The chemical problem at this site on PCC1, a subunit of the Ogataea EKC/KEOPS complex, was one of mixed character. Two helices and their adjoining loops put hydrocarbon side chains next to hydroxyls, amides and carboxylates, so a binder had to cover nonpolar surface without stranding polar groups. Every structure and binding outcome here came from computation, and none from measurement.

The target sequence was: MVFSHRLSYRIPFCSAKQARIAQGSLQPDPTLKPSELQAVYTVDDNVLTITFDGVSERVIRVAANNTIENLKTVIECLEEFEIKSC

The starting 88-residue minibinder was: GEEEKRVARSILKEVLRFILRRLKRRAFFSRRFLRRLVTALLEALAEDMPEDVAEALKEIDSESEEEFNEAMEEVLEEDGLDIEIIEQ

The binder met the site with its first two helices. Each variant was compared with the parent, the best design up to that point. Mutations always refer to the binder.

R26V and L37V altered an arginine hydrogen-bonded to target N66 and N70 and a leucine resting on target S25 and V74. If both were made, binding would probably be severely compromised. V26 had no stable contact and V37 only grazed the surface, suggesting that valine was too short at one or both positions.

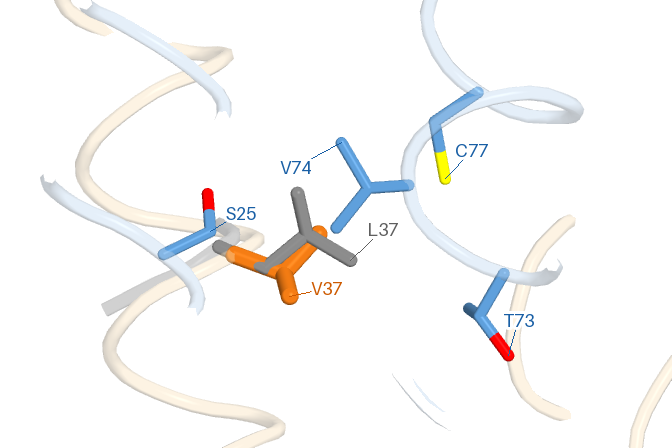
L37V near target S25, V74 and C77, with the old side chain gray, the new one orange and target residues blue. Dashes in these pictures mark polar contacts in a single prediction; the discussion ignores those that don't recur across predictions.

F18R replaced a ring lying across target E76, C77, E80 and F81, while Q88Y replaced a glutamine that brushed target D29. The variant was predicted to bind less strongly than the parent. R18 kept only E80 and F81. Y88 settled against D29 and binder R22 gained a salt bridge to E80, but these apparently did not repay the lost packing.

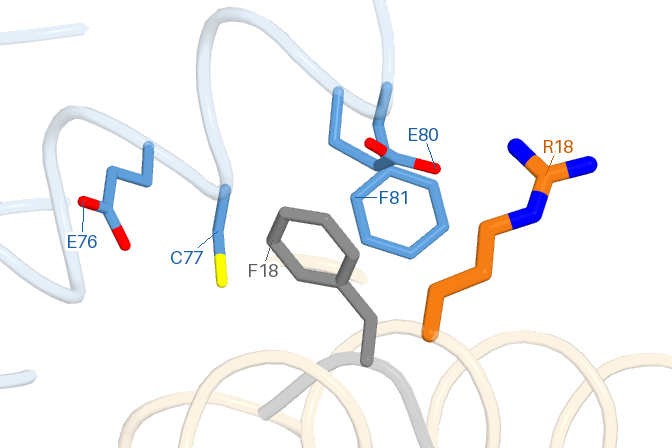
F18R near target E76, C77, E80 and F81.

F18I, I19M, F33L and L37N changed that same ring, an isoleucine on target C77, a second ring spanning target S25, N70, T73 and V74, and the leucine beside it. Against the parent, predicted binding was far inferior. No reliable binding arrangement emerged. Losing both rings while making position 37 polar plausibly removed too much hydrophobic surface.

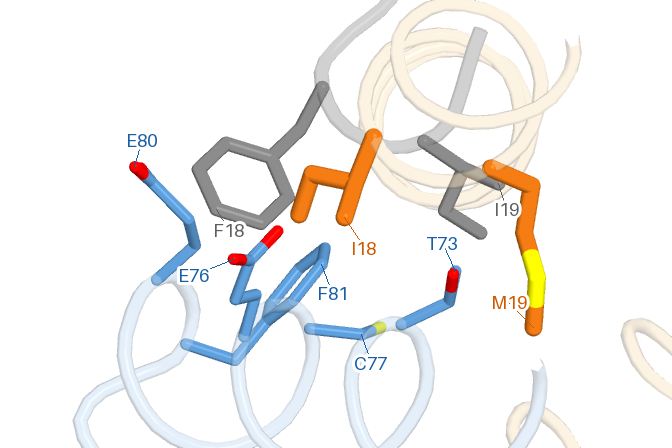
F18I and I19M near target T73, C77 and F81.

R36L removed an arginine that lay on target S25 and hydrogen-bonded to the target's Q27 backbone, and L37Y enlarged the leucine on S25 and V74. The computed effect on binding was strongly unfavorable. The binder could not be placed with confidence, so the lost hydrogen bond and crowding by tyrosine both remained possible causes.

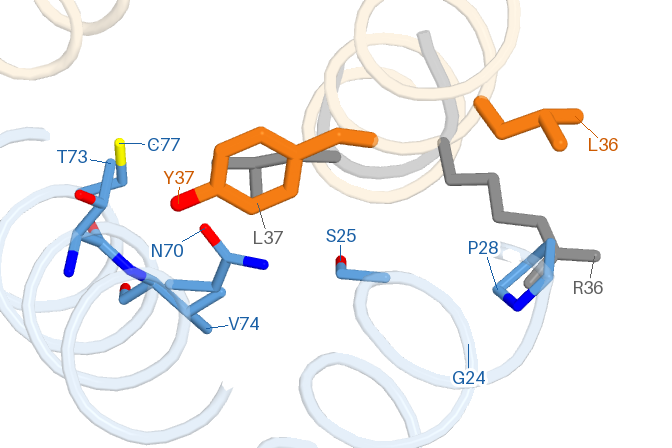
R36L and L37Y near target S25, P28 and V74.

F18L and I19Q changed the neighboring residues that both covered target C77. Together they greatly weakened predicted binding, and the complex had no trustworthy geometry. A smaller side chain beside a polar amide may have covered this hydrophobic patch poorly.

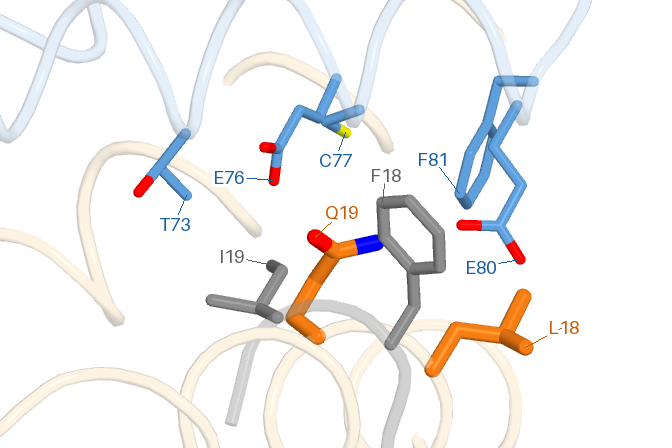
F18L and I19Q near target E76, C77 and F81.

R26V, R36I, E47D and Q88E changed the arginines bonded to target N66, N70 and Q27, a glutamate paired with target K17, and the glutamine near D29. With these mutations, binding would probably be badly compromised. D47 kept the salt bridge and I36 still touched S25, but both arginines' hydrogen bonds were gone, which seemed the likeliest cost.

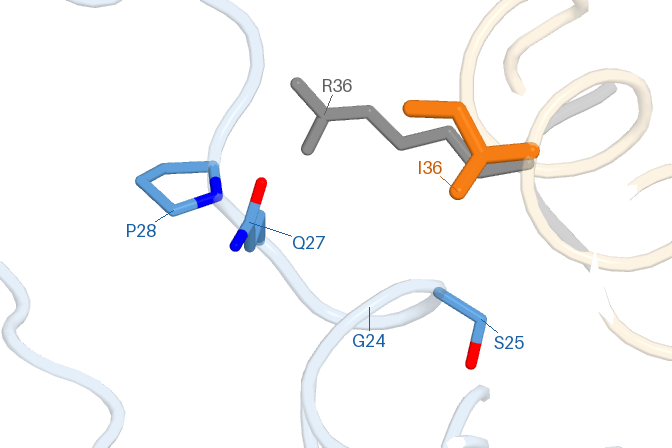
R36I near target G24, S25 and Q27.

V15I and A40L enlarged residues touching target F81 and I21, respectively, while R25K and F29A changed residues with no lasting target contact. This variant was expected to bind more strongly than the parent. I15 stayed on F81, and L40 extended from I21 onto target G24 and S25. Fuller coverage of that helix was a plausible reason, though no mutation was isolated. All four were carried forward in the new parent.

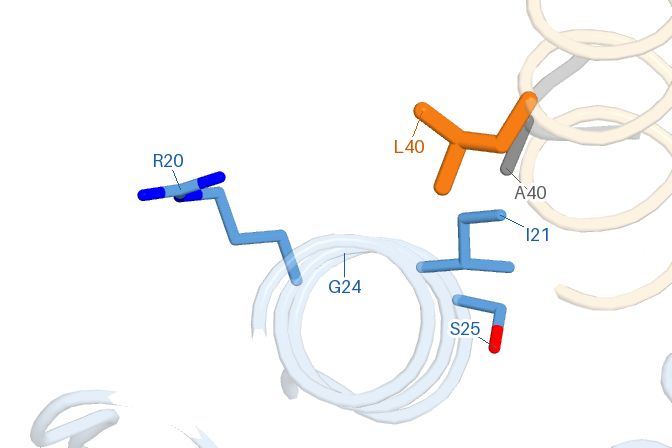
A40L near target I21, G24 and S25.

L45F and Q88N changed residues that only skimmed target F81 and D29, respectively. Modelled binding was inferior to the parent's. F45 now pressed against F81, while N88 remained marginal. The contacts did not explain the decline.

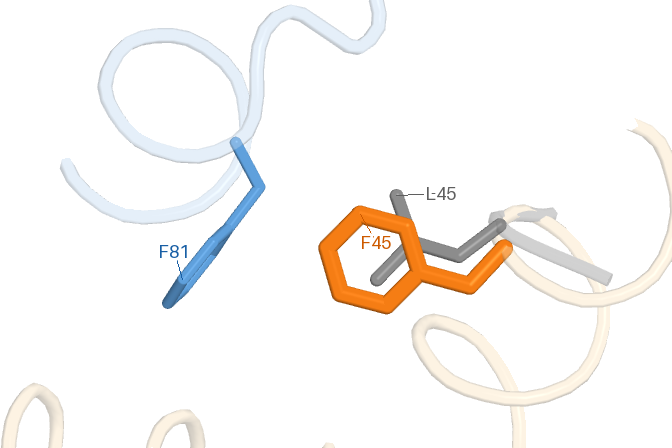
L45F beside target F81.

R22L, F33L, R36Q and L41V altered the salt bridge to target E76, the ring over V74, the arginine holding Q27 and now also D29, and a leucine on target C77 and I83. The predicted effect was heavily unfavorable. No dependable docking remained, perhaps because charge pairing and nonpolar bulk were reduced together.

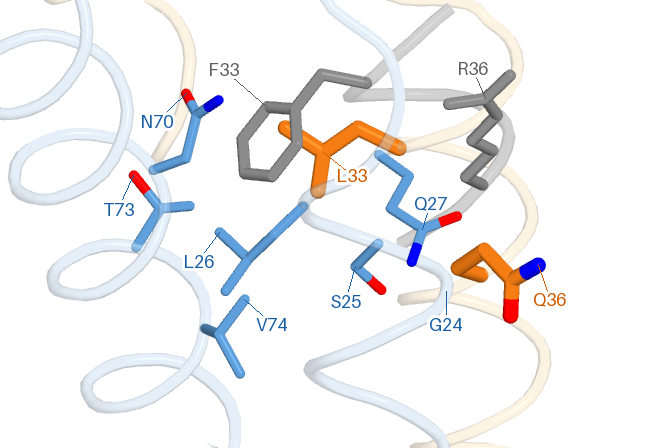
R36Q and F33L near target S25, Q27, N70 and V74.

I19N and F33Q put amides in place of the hydrophobic residues covering target C77 and the patch around V74. The pair sharply weakened modelled binding. N19 made only glancing contacts, Q33 lay loosely by the target's L26–D29 stretch and N70, and binder L37 lost V74. These positions appeared to need nonpolar packing that amides could not supply.

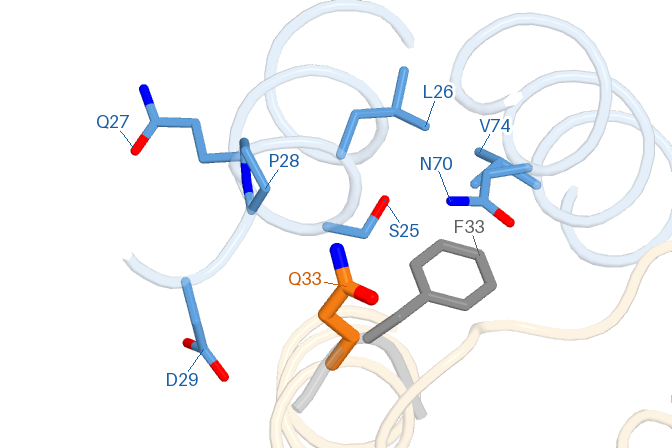
F33Q near target L26, Q27, D29 and N70.

S30D, A44H, E47S and Q88K changed a noncontacting serine, an alanine on target I83, the glutamate paired with target K17, and the glutamine near D29. If these were made, binding would probably be compromised. H44 kept I83 and hydrogen-bonded to K17, but D30, S47 and K88 had no stable contacts. The new bond may have been a poor substitute for the salt bridge.

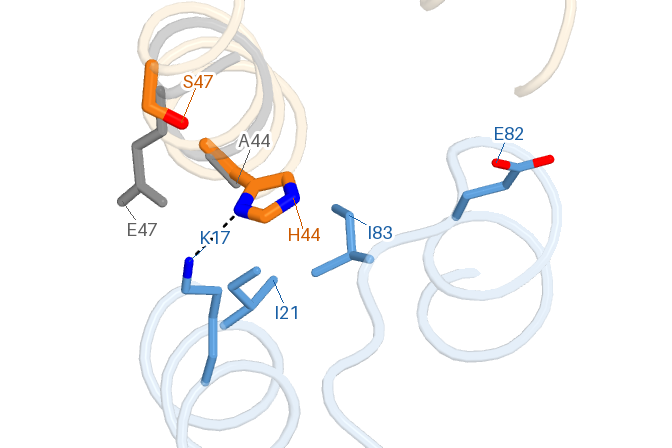
A44H and E47S near target K17, I21 and I83.

E14Y, F33H, R36K and L40K changed a glutamate at the edge of target F81, the ring over V74, the arginine at Q27 and D29, and the leucine along I21, G24 and S25. The variant was predicted to bind far less strongly than the parent. Y14 engaged target E80 and F81, and K36 kept both polar links. However, H33 lost contact and K40 retained only G24, pointing to lost hydrophobic coverage.

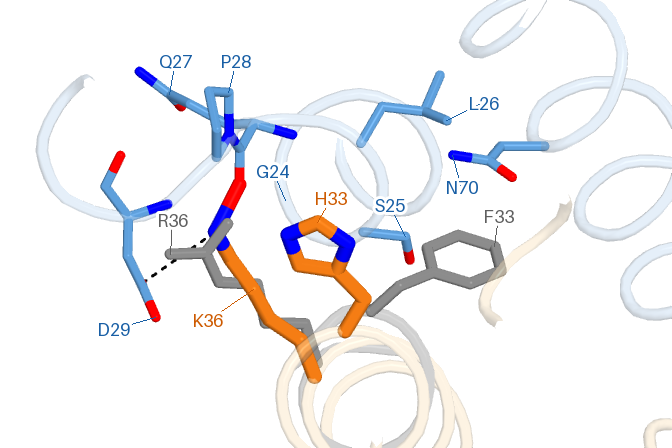
R36K and F33H near target S25, Q27, D29 and N70.

I15M, I19Y, R36Y and Q88Y replaced residues touching target F81, C77, the Q27–D29 loop and, faintly, D29. Set against the parent, computed binding was greatly inferior. The binder's placement was uncertain, leaving tyrosine bulk and loss of the arginine as untested explanations.

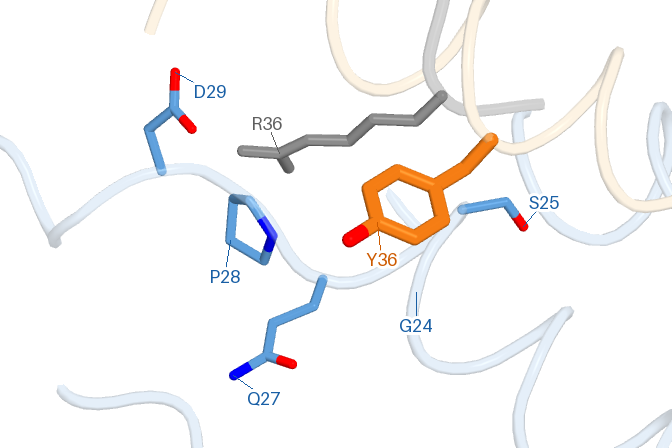
R36Y near target S25, Q27 and D29.

E14L and R32H changed the glutamate skimming target F81 and an arginine lying against target D29. The predicted effect on binding was essentially null. L14 and H32 touched those partners only lightly, suggesting that both positions were peripheral. The parent was retained.

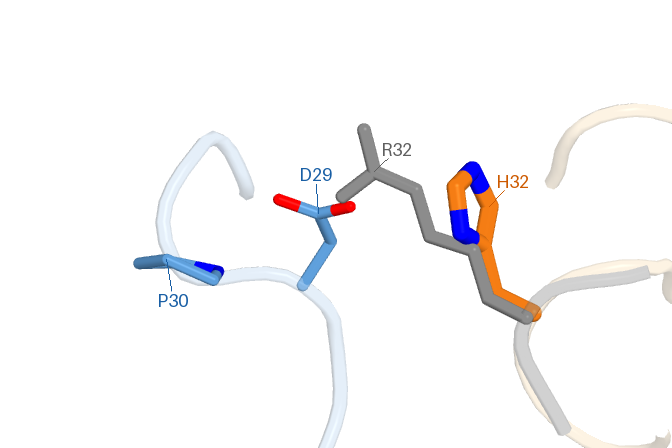
R32H near target D29 and P30.

R22M, R26E, R36Y and L37A replaced the arginines bonded to target E76, N70 and the Q27–D29 loop, along with the leucine on S25 and V74. They markedly weakened predicted binding. The binder shifted, with M22 on target T73 and E76, Y36 on P28, and A37 scarcely reaching S25. E26 sat near target E69, so charge repulsion probably compounded the lost bonds and packing.

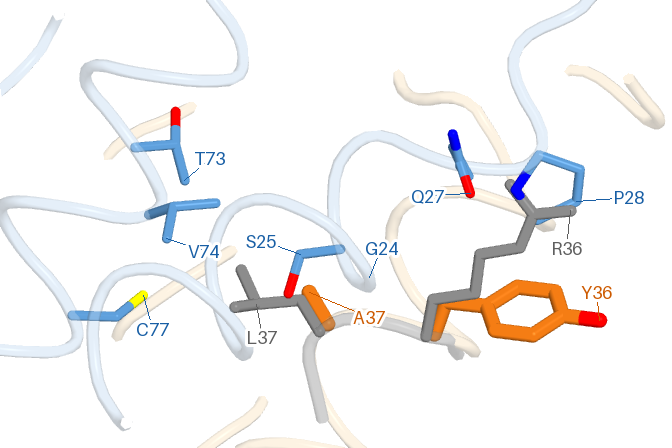
R36Y and L37A near target S25, P28 and V74.

F18W and R32Y enlarged the ring over target E76, C77, E80 and F81 and replaced the arginine at D29. With both made, binding would probably be compromised. Yet W18 kept every partner and added a hydrogen bond to E80, and Y32 lay on target D29 and P30. These added contacts left the result unexplained.

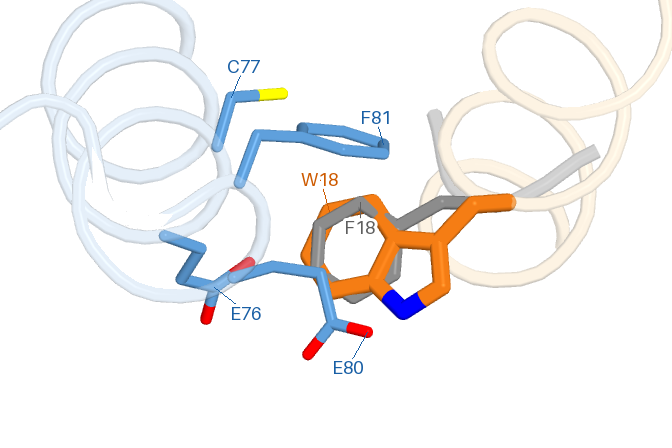
F18W near target E76, C77, E80 and F81.

L23F and R32Q changed a leucine grazing target T73 and the arginine against D29. The variant was expected to bind about as strongly as the parent, which was kept. F23 only brushed target N70 and T73, and Q32 brushed D29, again suggesting that position 32 had some latitude.

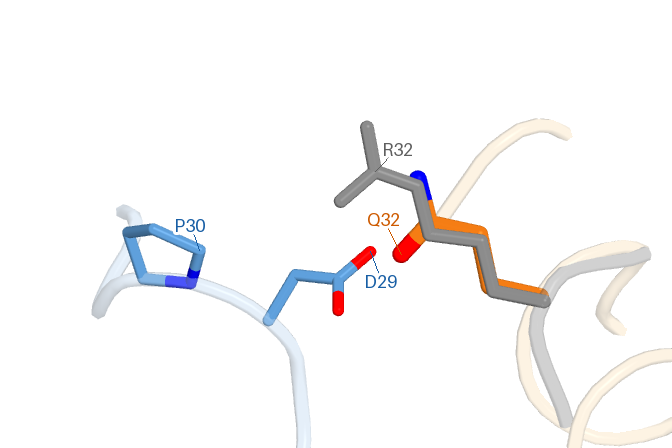
R32Q near target D29 and P30.

A27G, in a binder loop, and D61N, in its third helix, changed residues without stable target contacts. Predicted binding was superior to the parent's. Neither new residue engaged the target, but binder R26 regained its hydrogen bond to target N66. Glycine may have let the adjacent arginine settle better, although D61N, which removed a negative charge, could also have contributed. Both were carried forward.

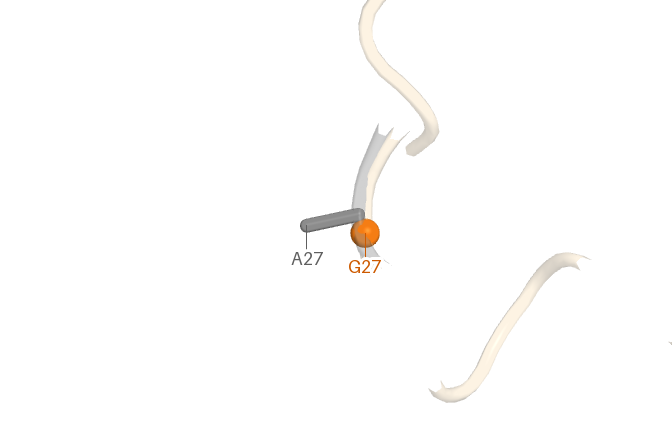
A27G, with no target residue close enough to be drawn.

F18R and I19Y replaced the ring spanning target E76 to F81 and the isoleucine on C77. The modelled effect was strongly unfavorable. R18 formed salt bridges with E76 and E80 but lost F81, and Y19 moved onto target T73. Binder R26 lost its hydrogen bonds and L37 lost V74, suggesting that the new charge pairs could not offset a disturbed fit.

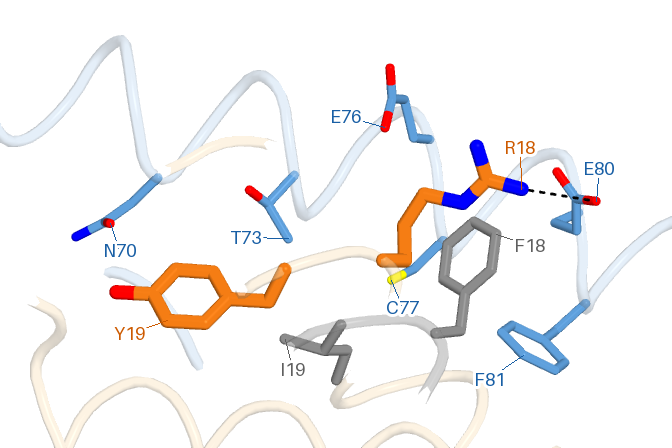
F18R and I19Y near target T73, E76, C77 and E80.

The best design overall carried V15I, R25K, A27G, F29A, A40L and D61N. It had a confidently modelled interface and was predicted to bind far better than the start.

Its sequence was: GEEEKRVARSILKEILRFILRRLKKRGFASRRFLRRLVTLLLEALAEDMPEDVAEALKEINSESEEEFNEAMEEVLEEDGLDIEIIEQ

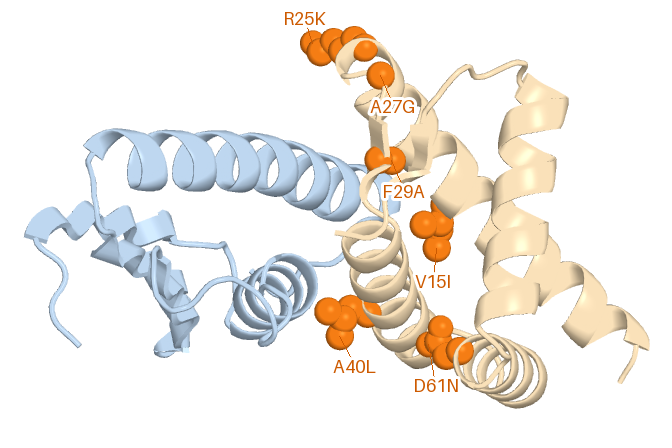
The final complex, with the target pale blue, the binder pale orange and side chains that differ from the start as orange spheres.

The predictions favored a hydrophobic center: binder F18 and I19 over target C77, I15 on F81, and F33 and L37 over S25 and V74. L40 extended this surface along target I21, G24 and S25, while L41, A44 and L45 covered I83. Around it, they favored long charged side chains, with binder R22 at target E76, R26 at N66 and N70, R36 at the Q27 backbone, and E47 at K17. Binder positions 14, 23 and 32 tolerated some change.

Because mutations came in groups, these preferences remained inferences. The predictions argued against shrinking the central residues or making them polar, placing an acid near target E69, and adding aromatic bulk at binder positions 18, 19, 37 or 45, even where it made new contacts.